Target, the bacterial large ribosomal subunit protein uL24: MYKRVKIRKGDTVKVIAGGNKGKTGTVMQVLRKDDRVLVENVNMVTKHVKPSPANPQGGIEKKEAPIHISNVMVVDASGNATRIGRRRGDDGKLVRYSKKSDQSLN

Starting binder, a nanobody of 116 residues: EVQLVESGGGLVQAGGSLRLSCAASGSISSDTFMGWYRQAPGKQRVVVASIHGSSRIYYSNSVKGRFTISRDNAKNTVYLQMNSLKPEDTAVYYCWLLNRDFLSYWGQGTQVTVSS

The predicted pose of the binder on its target:
């Protein structure tokens, strides 16, 4: 079964399931092969960085871990968590829109 | 806790201009929506314009080309430049912020009256 990922880098999403439920953030990256996204400052995990020539002390870093697209919803310009549709815009190209508010998304 | 304070409303003749300002107090992430809603007498509050961060902008169709939203993140302030005002723009204008916990904050509103 073929799926399209409608979420793009730069979208604002609300997490709708899991330990980060209710949080919002900007999509930093879409991992299309896994149907996952990285969302800024959401789903933070601790990574231990080993000492290296470039970073002799190493240390502890916090990083965003991927979230499956089924666990987020895009937030439109009115602040609604919404499903996304596609339609032709004024220039004839497909644009995404909020199904809740009918607003175009970039 | 965020408090929003609007200014810049008033009475203006059709074809005129006004500039609204909204200063936010408190700790505000740049990864938020700020914007403007308006409520005309007897009608529901509706979005006029919004900005996410510093550059992701939306305008309602009724104001596109006439209004300009901008945001100064250093001052936690959002602006609405309203040009070519029409009597139909008469409303109470509310500053709006949506935070990272999906909570909305509203200003008290500022009256804009456009006389014909």
């Amino acid at each position: 079964m073929y799926k399209r990922v409608k979420i793009r880098k730069g979208d604002t999403v609300k997490v709708i399931a899991g330990g980060n439920k209710g949080k919002t953030g900007t999509v930093m990256q879409v991992l299309r092969k896994d149907d996952r996204v990285l969302v800024e400052n959401v789903n933070m995990v601790t990574k231990h960085v080993k000492p290296s020539p470039a970073n002799p002390q190493g240390g502890i870093e916090k990083k965003e871990a991927p979230i499956h697209i089924s666990n987020v919803m895009v937030v439109d310009a009115s602040g609604n968590a919404t499903r996304i549709g596609r339609r032709r815009g004024d220039d004839g190209k497909l644009v995404r829109y909020s199904k809740k508010s009918d607003q175009s998304l970039n | 806790e965020v408090q929003l304070v609007e200014s810049g409303g008033g009475l203006v003749q059709a074809g005129g201009s006004l500039r609204l300002s909204c200063a936010a107090s408190g700790s505000i992430s740049s990864d938020t929506f700020m914007g403007w809603y308006r409520q005309a007498p007897g009608k529901q509050r509706v979005v006029v314009a919004s900005i996410h961060g510093s550059s992701r902008i939306y305008y309602s169709n009724s104001v596109k080309g006439r209004f300009t939203i901008s945001r100064d993140n250093a001052k936690n302030t959002v602006y609405l430049q309203m040009n070519s005002l029409k009597p139909e723009d008469t409303a109470v204008y509310y500053c709006w912020l949506l935070n990272r916990d999906f909570l909305s904050y509203w200003g008290q509103g500022t009256q804009v009256t456009v006389s014909s």

The site is a surface of target strands and loops, including Gly10 to Lys14, Gly22 to Thr26, Glu40, Val75 to Ala81 and the C-terminal tail. The binder meets it with all three CDR loops and some framework. Numbering runs sequentially along each chain, with no antibody scheme.

All structures and binding effects here come from a prediction model, and none from the laboratory. Each round mutates the parent, meaning the best design so far.

## Round 1

In the binder, Asp31 hydrogen-bonds to target Thr26 near Glu40, Phe33 rests on target Thr12 and Val75, and Tyr58 lies against target Ala77 and Gln103. What do Asp31 to Arg, Phe33 to Gln and Tyr58 to Val do to target engagement?

They probably weaken it greatly. The model cannot place this variant reliably. Losing two aromatic surfaces may be costly, but no single mutation can be blamed.

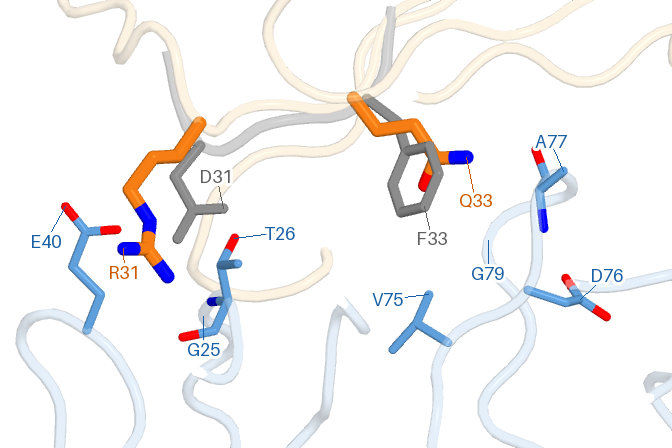
Phe33 to Gln and Asp31 to Arg, overlaid on the parent's pose near target Thr26, Glu40 and Val75, with old side chains gray, new ones orange and target residues blue. In every panel, a dashed line is a polar contact in that particular model; the text follows the consensus of the predictions, so the two can differ.

## Round 2

Binder Ser50, in CDR2, hydrogen-bonds to the backbone of target Ala77. Say we make Ser50 to Tyr, along with Phe33 to Leu at the target's Thr12 and Val75: gain, loss or no real change?

A predicted loss, with an uncertain pose. Tyrosine may be too bulky for a place so near the target backbone, though the pair is not separated.

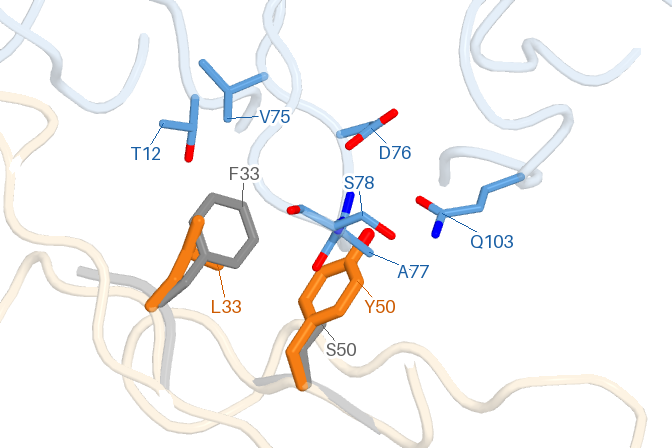
Phe33 to Leu and Ser50 to Tyr, overlaid on the parent's pose near target Thr12, Val75 and Ala77.

## Round 3

Binder Phe102, in CDR3, sits against target Lys14, Thr24, Val75, Gly79 and Ala81. Can the Phe102 to Trp variant out-bind the parent?

No, it is predicted to fall far short. No dependable pose emerges. Since this is the only mutation, the inference is that the largely nonpolar patch accommodates a benzene ring much better than the larger indole.

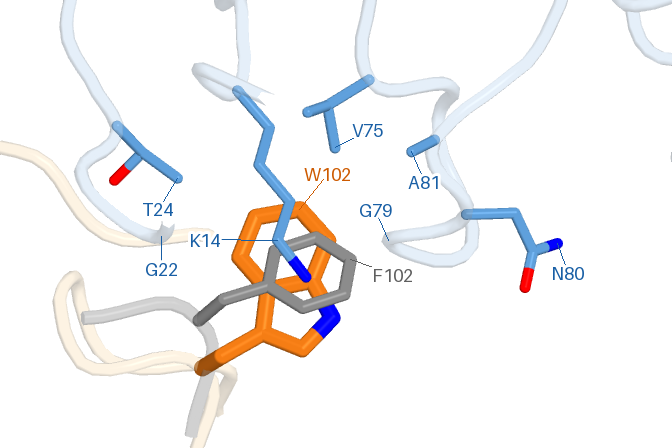
Phe102 to Trp beside target Lys14, Thr24, Val75 and Ala81.

## Round 4

Binder Arg56 hydrogen-bonds to the backbone of target Gly10. Binder Arg100 pairs backbones with target Thr24 and also bonds to the backbones of Glu40 and Asn41. What follows from Arg56 to Ser and Arg100 to Glu, with Phe102 to Trp again?

Probably much weaker engagement, and the placement is unresolved. Trp102 is damaging enough alone, so we learn little about either arginine.

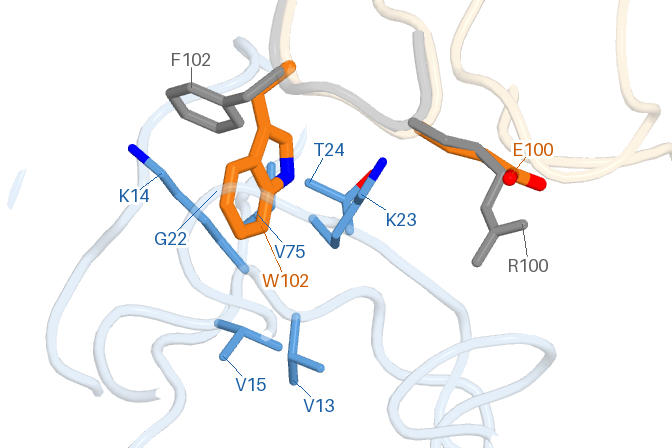
Phe102 to Trp and Arg100 to Glu, overlaid on the parent's pose near target Lys14, Lys23 and Thr24.

## Round 5

Binder Asp101, in CDR3, forms a salt bridge with target Lys23. If we engineer in Asp101 to Asn, does binding gain, lose or hold steady?

It gains in the model, and Asn101 is carried forward. The new side chain only brushes target Gly22, Lys23 and Thr24, so contacts do not explain the result. Perhaps a neutral amide costs less to withdraw from water than a carboxylate.

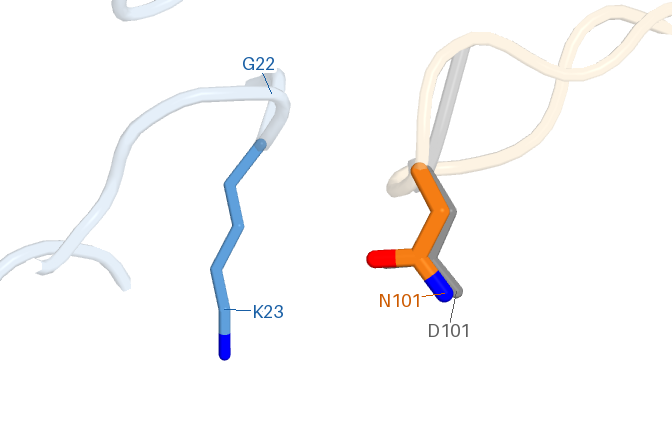
Asp101 to Asn beside target Gly22 and Lys23.

## Round 6

Binder His52 hydrogen-bonds to target Thr12, binder Asp31 to target Thr26, and binder Arg100 to target Thr24, Glu40 and Asn41. Can a variant with Asp31 to Asn, His52 to Phe and Arg100 to Gly beat the parent?

No, the prediction puts it behind. Asn31 makes only glancing contact, Phe52 leans on target Thr12 and Gly25, and Gly100 keeps just the backbone pairing with Thr24. Binder Phe102 also leaves target Gly79. Giving up several hydrogen bonds together may be the cost.

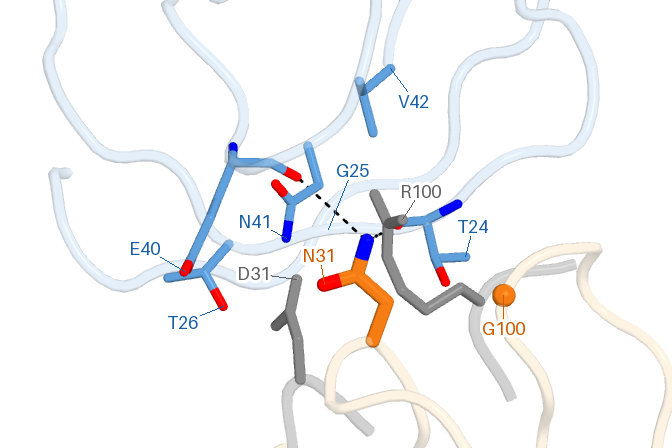
Arg100 to Gly and Asp31 to Asn near target Thr24, Thr26, Glu40 and Asn41.

## Round 7

Binder Leu98 rests on target Gly79, Phe33 covers target Thr12 and Val75, and Asn101 grazes the stretch around target Lys23. What would you predict for Phe33 to His, Leu98 to Trp and Asn101 to Thr?

Engagement is probably far weaker. The model settles on no clear arrangement. Tryptophan could crowd target Gly79, but either companion mutation might be responsible.

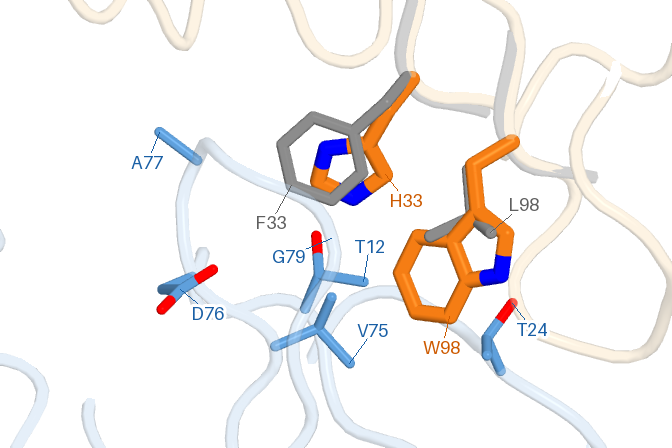
Phe33 to His and Leu98 to Trp, overlaid on the parent's pose near target Thr12, Val75 and Gly79.

## Round 8

In CDR1, Asp31 sits near the like charge of target Glu40, Thr32 has no steady contact, and Phe33 touches target Thr12 and Val75. Say we introduce Asp31 to Asn, Thr32 to Tyr and Phe33 to Leu: gain, loss or neither?

A predicted gain, and all three join the parent. Asn31 hydrogen-bonds to target Glu40, Leu33 skims target Val75 and Asp76, and Tyr32 finds no lasting partner. Binder Arg56 trades its bond to target Gly10 for one to the Lys9 backbone and a salt bridge with Asp11, while binder Ser50 and Leu98 lose contacts. The benefit may come from this wider resettling.

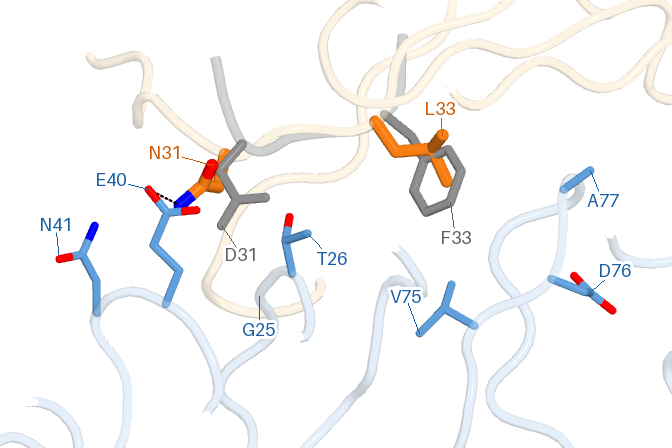
Asp31 to Asn and Phe33 to Leu near target Thr26, Glu40, Val75 and Asp76.

## Round 9

Binder Leu33 lightly touches target Val75, Arg56 engages target Lys9 to Asp11, and Arg100 bonds to target Thr24 and Asn41. Can Leu33 to Tyr, Arg56 to Asn and Arg100 to Gly together out-bind the parent?

No, they are expected to fall well short. With no trustworthy pose, the lost salt bridge and added bulk at binder position 33 are only possible explanations.

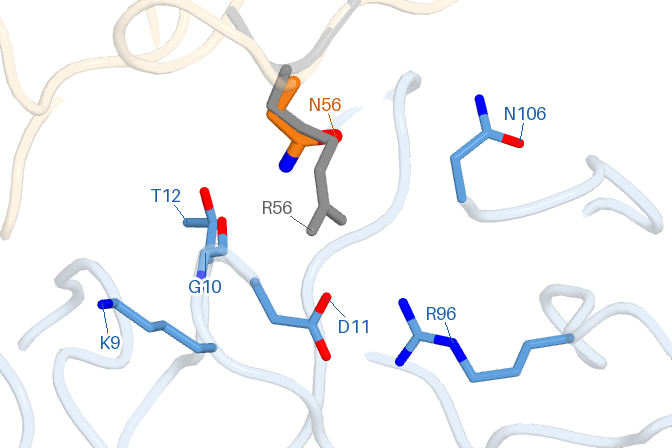
Arg56 to Asn, overlaid on the parent's pose near target Lys9, Asp11 and Arg96.

## Round 10

Binder Arg100 pairs with target Thr24 close to Lys23, and binder Phe102 contacts target Lys14, Thr24 and Val75. How do Arg100 to Lys and Phe102 to Pro affect engagement?

It probably drops sharply, and the binder's position becomes uncertain. Lysine keeps the charge, whereas proline removes the aromatic ring and constrains the backbone, making it the likelier cause.

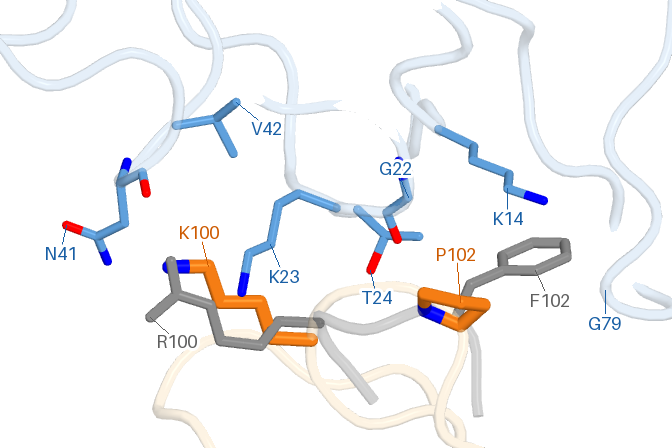
Phe102 to Pro and Arg100 to Lys, overlaid on the parent's pose near target Lys14, Lys23 and Thr24.

## Round 11

Binder His52 now hydrogen-bonds to target Thr12 and Thr26, while binder Arg100 bonds to target Thr24 and Asn41 near the positive Lys23. Suppose we make His52 to Phe and Arg100 to Gly: gain, loss or no change?

The model gives a gain, and both are kept. Phe52 settles against target Ala77, and Gly100 retains the backbone pairing with Thr24. Nonpolar packing and relief of charge repulsion may both help. The same mutations belong to the losing variant of round 6, which lacks Tyr32 and Leu33, so their value seems to depend on CDR1.

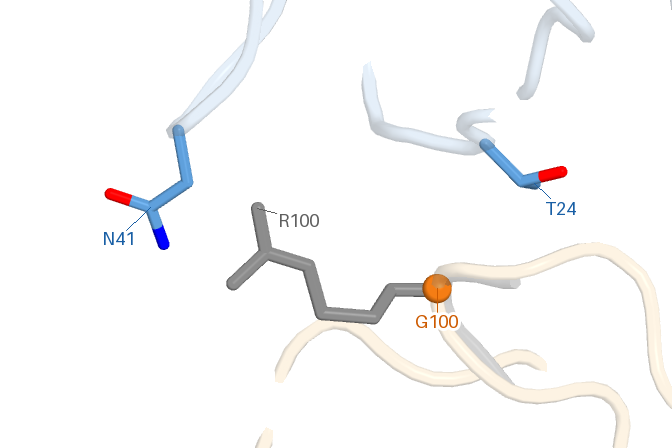
Arg100 to Gly beside target Thr24 and Asn41.

## Round 12

Binder Leu33 has slight contact with target Val75 and Asp76, and binder Phe102 lies on target Lys14 and Val75. Can Leu33 to Ile with Phe102 to Gly outdo the parent?

No, predicted binding is weaker. Ile33 reaches target Thr12, but Gly102 merely skirts target Gly22 and Thr24, and binder Asn101 loses a hydrogen bond to target Lys23. New CDR1 contacts around target Glu40 and Asn41 apparently cannot make up for the missing ring.

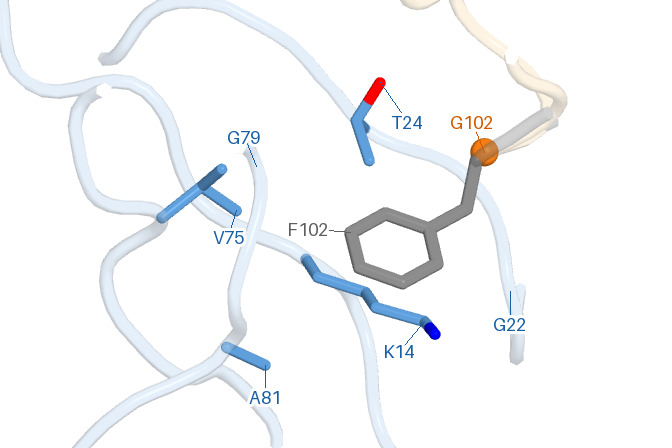
Phe102 to Gly near target Lys14, Gly22, Thr24 and Val75.

## Round 13

The parent still has Phe102 against target Lys14 and Val75. What does Phe102 to Leu alone mean for engagement?

Probably a steep decline. Leu102 touches both residues and target Thr24, yet binder Gly100 loses its backbone pairing with Thr24, Asn101 its bond to target Lys23, and Arg56 its bond to target Asn106. The phenylalanine's shape may hold CDR3 in register, although that does not explain why the glycine variant of round 12 suffers less.

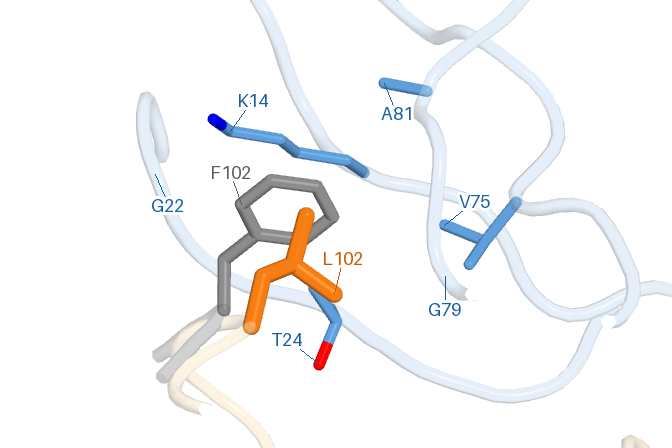
Phe102 to Leu near target Lys14, Thr24 and Val75.

## Round 14

Binder Arg56 bonds to the backbones of target Lys9 and Asn106 and forms a salt bridge with Asp11. Say we combine Arg56 to Asn with Phe102 to Gly, removing the ring from target Lys14 and Val75: gain, loss or neither?

A large predicted loss, without a reliable pose. The steeper fall than in round 12 hints that Arg56 helps this parent, but that variant also carries Ile33.

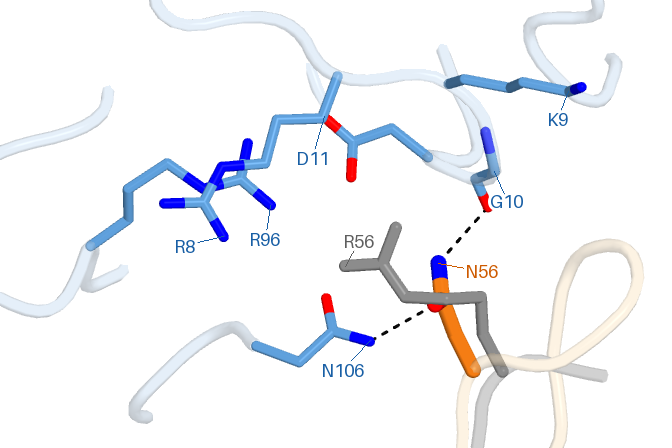
Arg56 to Asn near target Lys9, Asp11 and Asn106.

## Round 15

Binder Asn31 hydrogen-bonds to target Glu40, and binder Gly100 pairs backbones with target Thr24. Can the variant with Asn31 to Pro and Gly100 to Arg bind better than the parent?

No, it trails in the prediction. Pro31 rests on target Gly25, and binder Leu33 picks up target Thr12. Arg100 keeps the pairing and adds a bond to the target's Asn41 backbone. Proline's inability to donate a hydrogen bond, or the returning positive charge, may outweigh these additions.

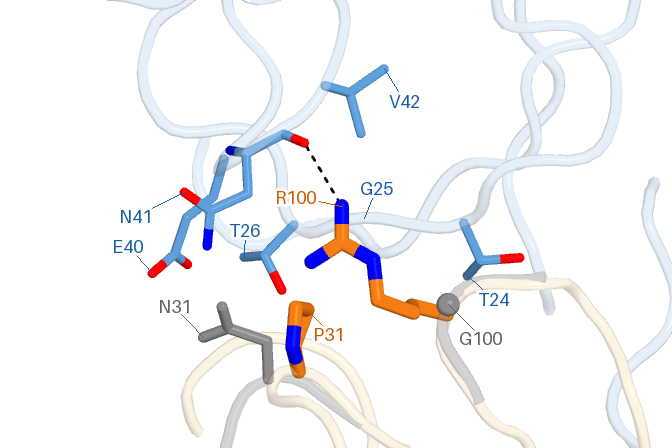
Gly100 to Arg and Asn31 to Pro near target Thr24, Gly25, Glu40 and Asn41.

## Round 16

The parent's Asn31 retains its hydrogen bond to target Glu40. What consequence would you predict for Asn31 to Asp?

Probably no real change, so the parent stays. Asp31 gives up the bond and puts a like charge near Glu40, at no evident cost. This suggests that the amide alone does not account for the gain in round 8.

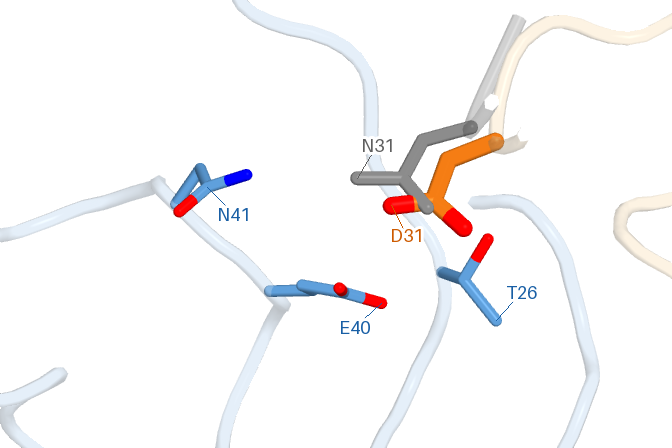
Asn31 to Asp beside target Thr26, Glu40 and Asn41.

## Round 17

Binder Tyr58 lies against target Ala77 and Gln103, and binder Phe102 against target Lys14 and Val75. If we build in Tyr58 to Arg and Phe102 to Tyr, is it a gain, a loss or a draw?

A heavy computed loss, with no convincing placement. An added hydroxyl may not suit the patch around target Val75, and arginine may replace the ring at binder position 58 poorly. The two effects cannot be told apart.

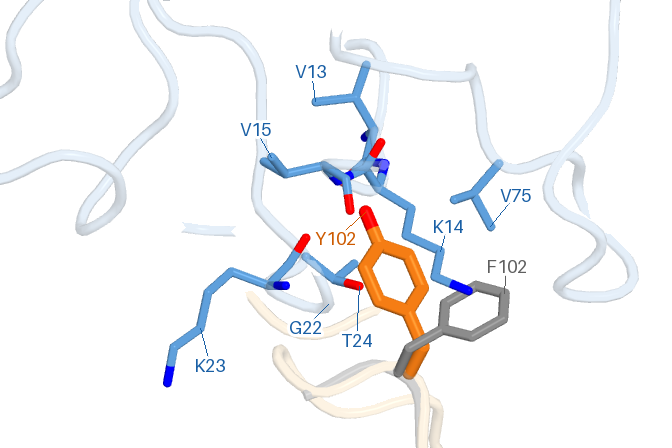
Phe102 to Tyr, overlaid on the parent's pose near target Lys14, Thr24 and Val75.

## Round 18

Binder Ser55, in CDR2, has no steady target contact, and binder Gly100 pairs backbones with target Thr24. Can Ser55 to Gly with Gly100 to Gln out-bind the parent?

Yes, by a wide predicted margin, and both are carried forward. Gly55 still has no steady contact and Gln100 keeps the same pairing. Binder Ser54, however, now nestles against target Gly10 and hydrogen-bonds to its backbone, while binder Arg56 releases target Asn106. Glycine may let CDR2 turn more comfortably, and glutamine may steady CDR3 without adding charge. Neither is tested alone.

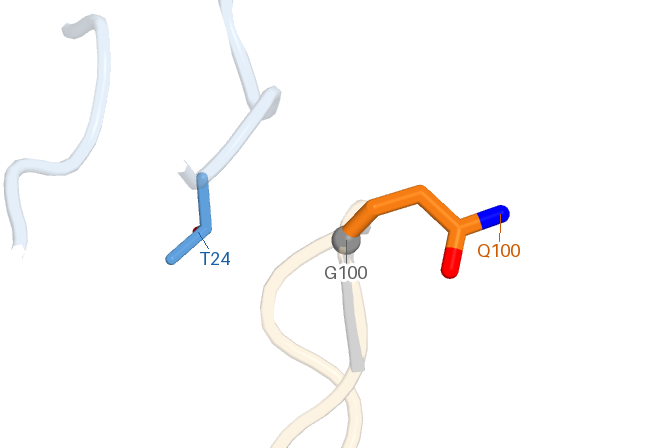
Gly100 to Gln beside target Thr24.

## What the target wants

The round 18 variant is the best design overall: EVQLVESGGGLVQAGGSLRLSCAASGSISSNYLMGWYRQAPGKQRVVVASIFGSGRIYYSNSVKGRFTISRDNAKNTVYLQMNSLKPEDTAVYYCWLLNQNFLSYWGQGTQVTVSS

It differs from the start by Asn31, Tyr32, Leu33, Phe52, Gly55, Gln100 and Asn101. Its predicted binding is far better, and the model is confident in its interface.

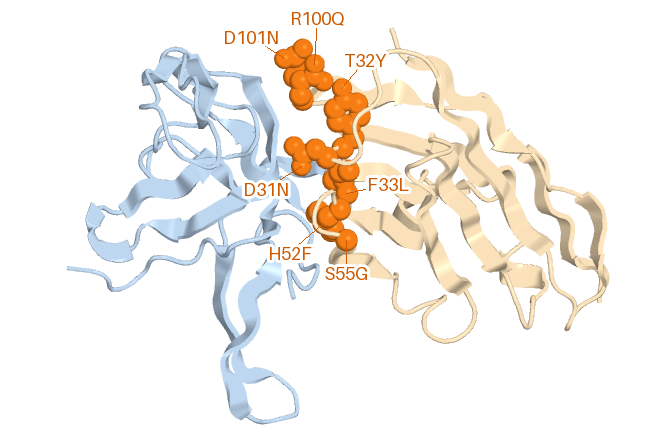
The whole final complex, with the target pale blue, the binder pale orange and side chains that differ from the start as orange spheres.

The predictions most clearly favor phenylalanine at binder position 102, against target Lys14, Val75 and Ala81. Beside it, they favor neutral residues: Gln100 pairing backbones with target Thr24, and Asn101 hydrogen-bonding to target Lys23.

Around target Ala77 to Gly79, the favored design places the aromatic binder residues Tyr37, Phe52, Tyr58 and Trp96, with Tyr37 and the small Ser50 bonding to the target backbone. Tyr37 and Trp96 are never varied, so their importance is inferred from contacts alone. In CDR2, Ser54 reaches target Gly10 with a flexible Gly55 next door. Binder Asn31 ends up bonded to target Thr26, though aspartate does about as well in an earlier parent.

Above all, the predictions argue against replacing binder Phe102: Trp and Leu each lose badly alone, and every variant with Pro, Gly or Tyr there also loses. More tentatively, they discourage bulk at binder positions 50 and 98, charge at 100 and 101, and removing Tyr58 or Arg56, although Arg56 is not among the final design's contacts.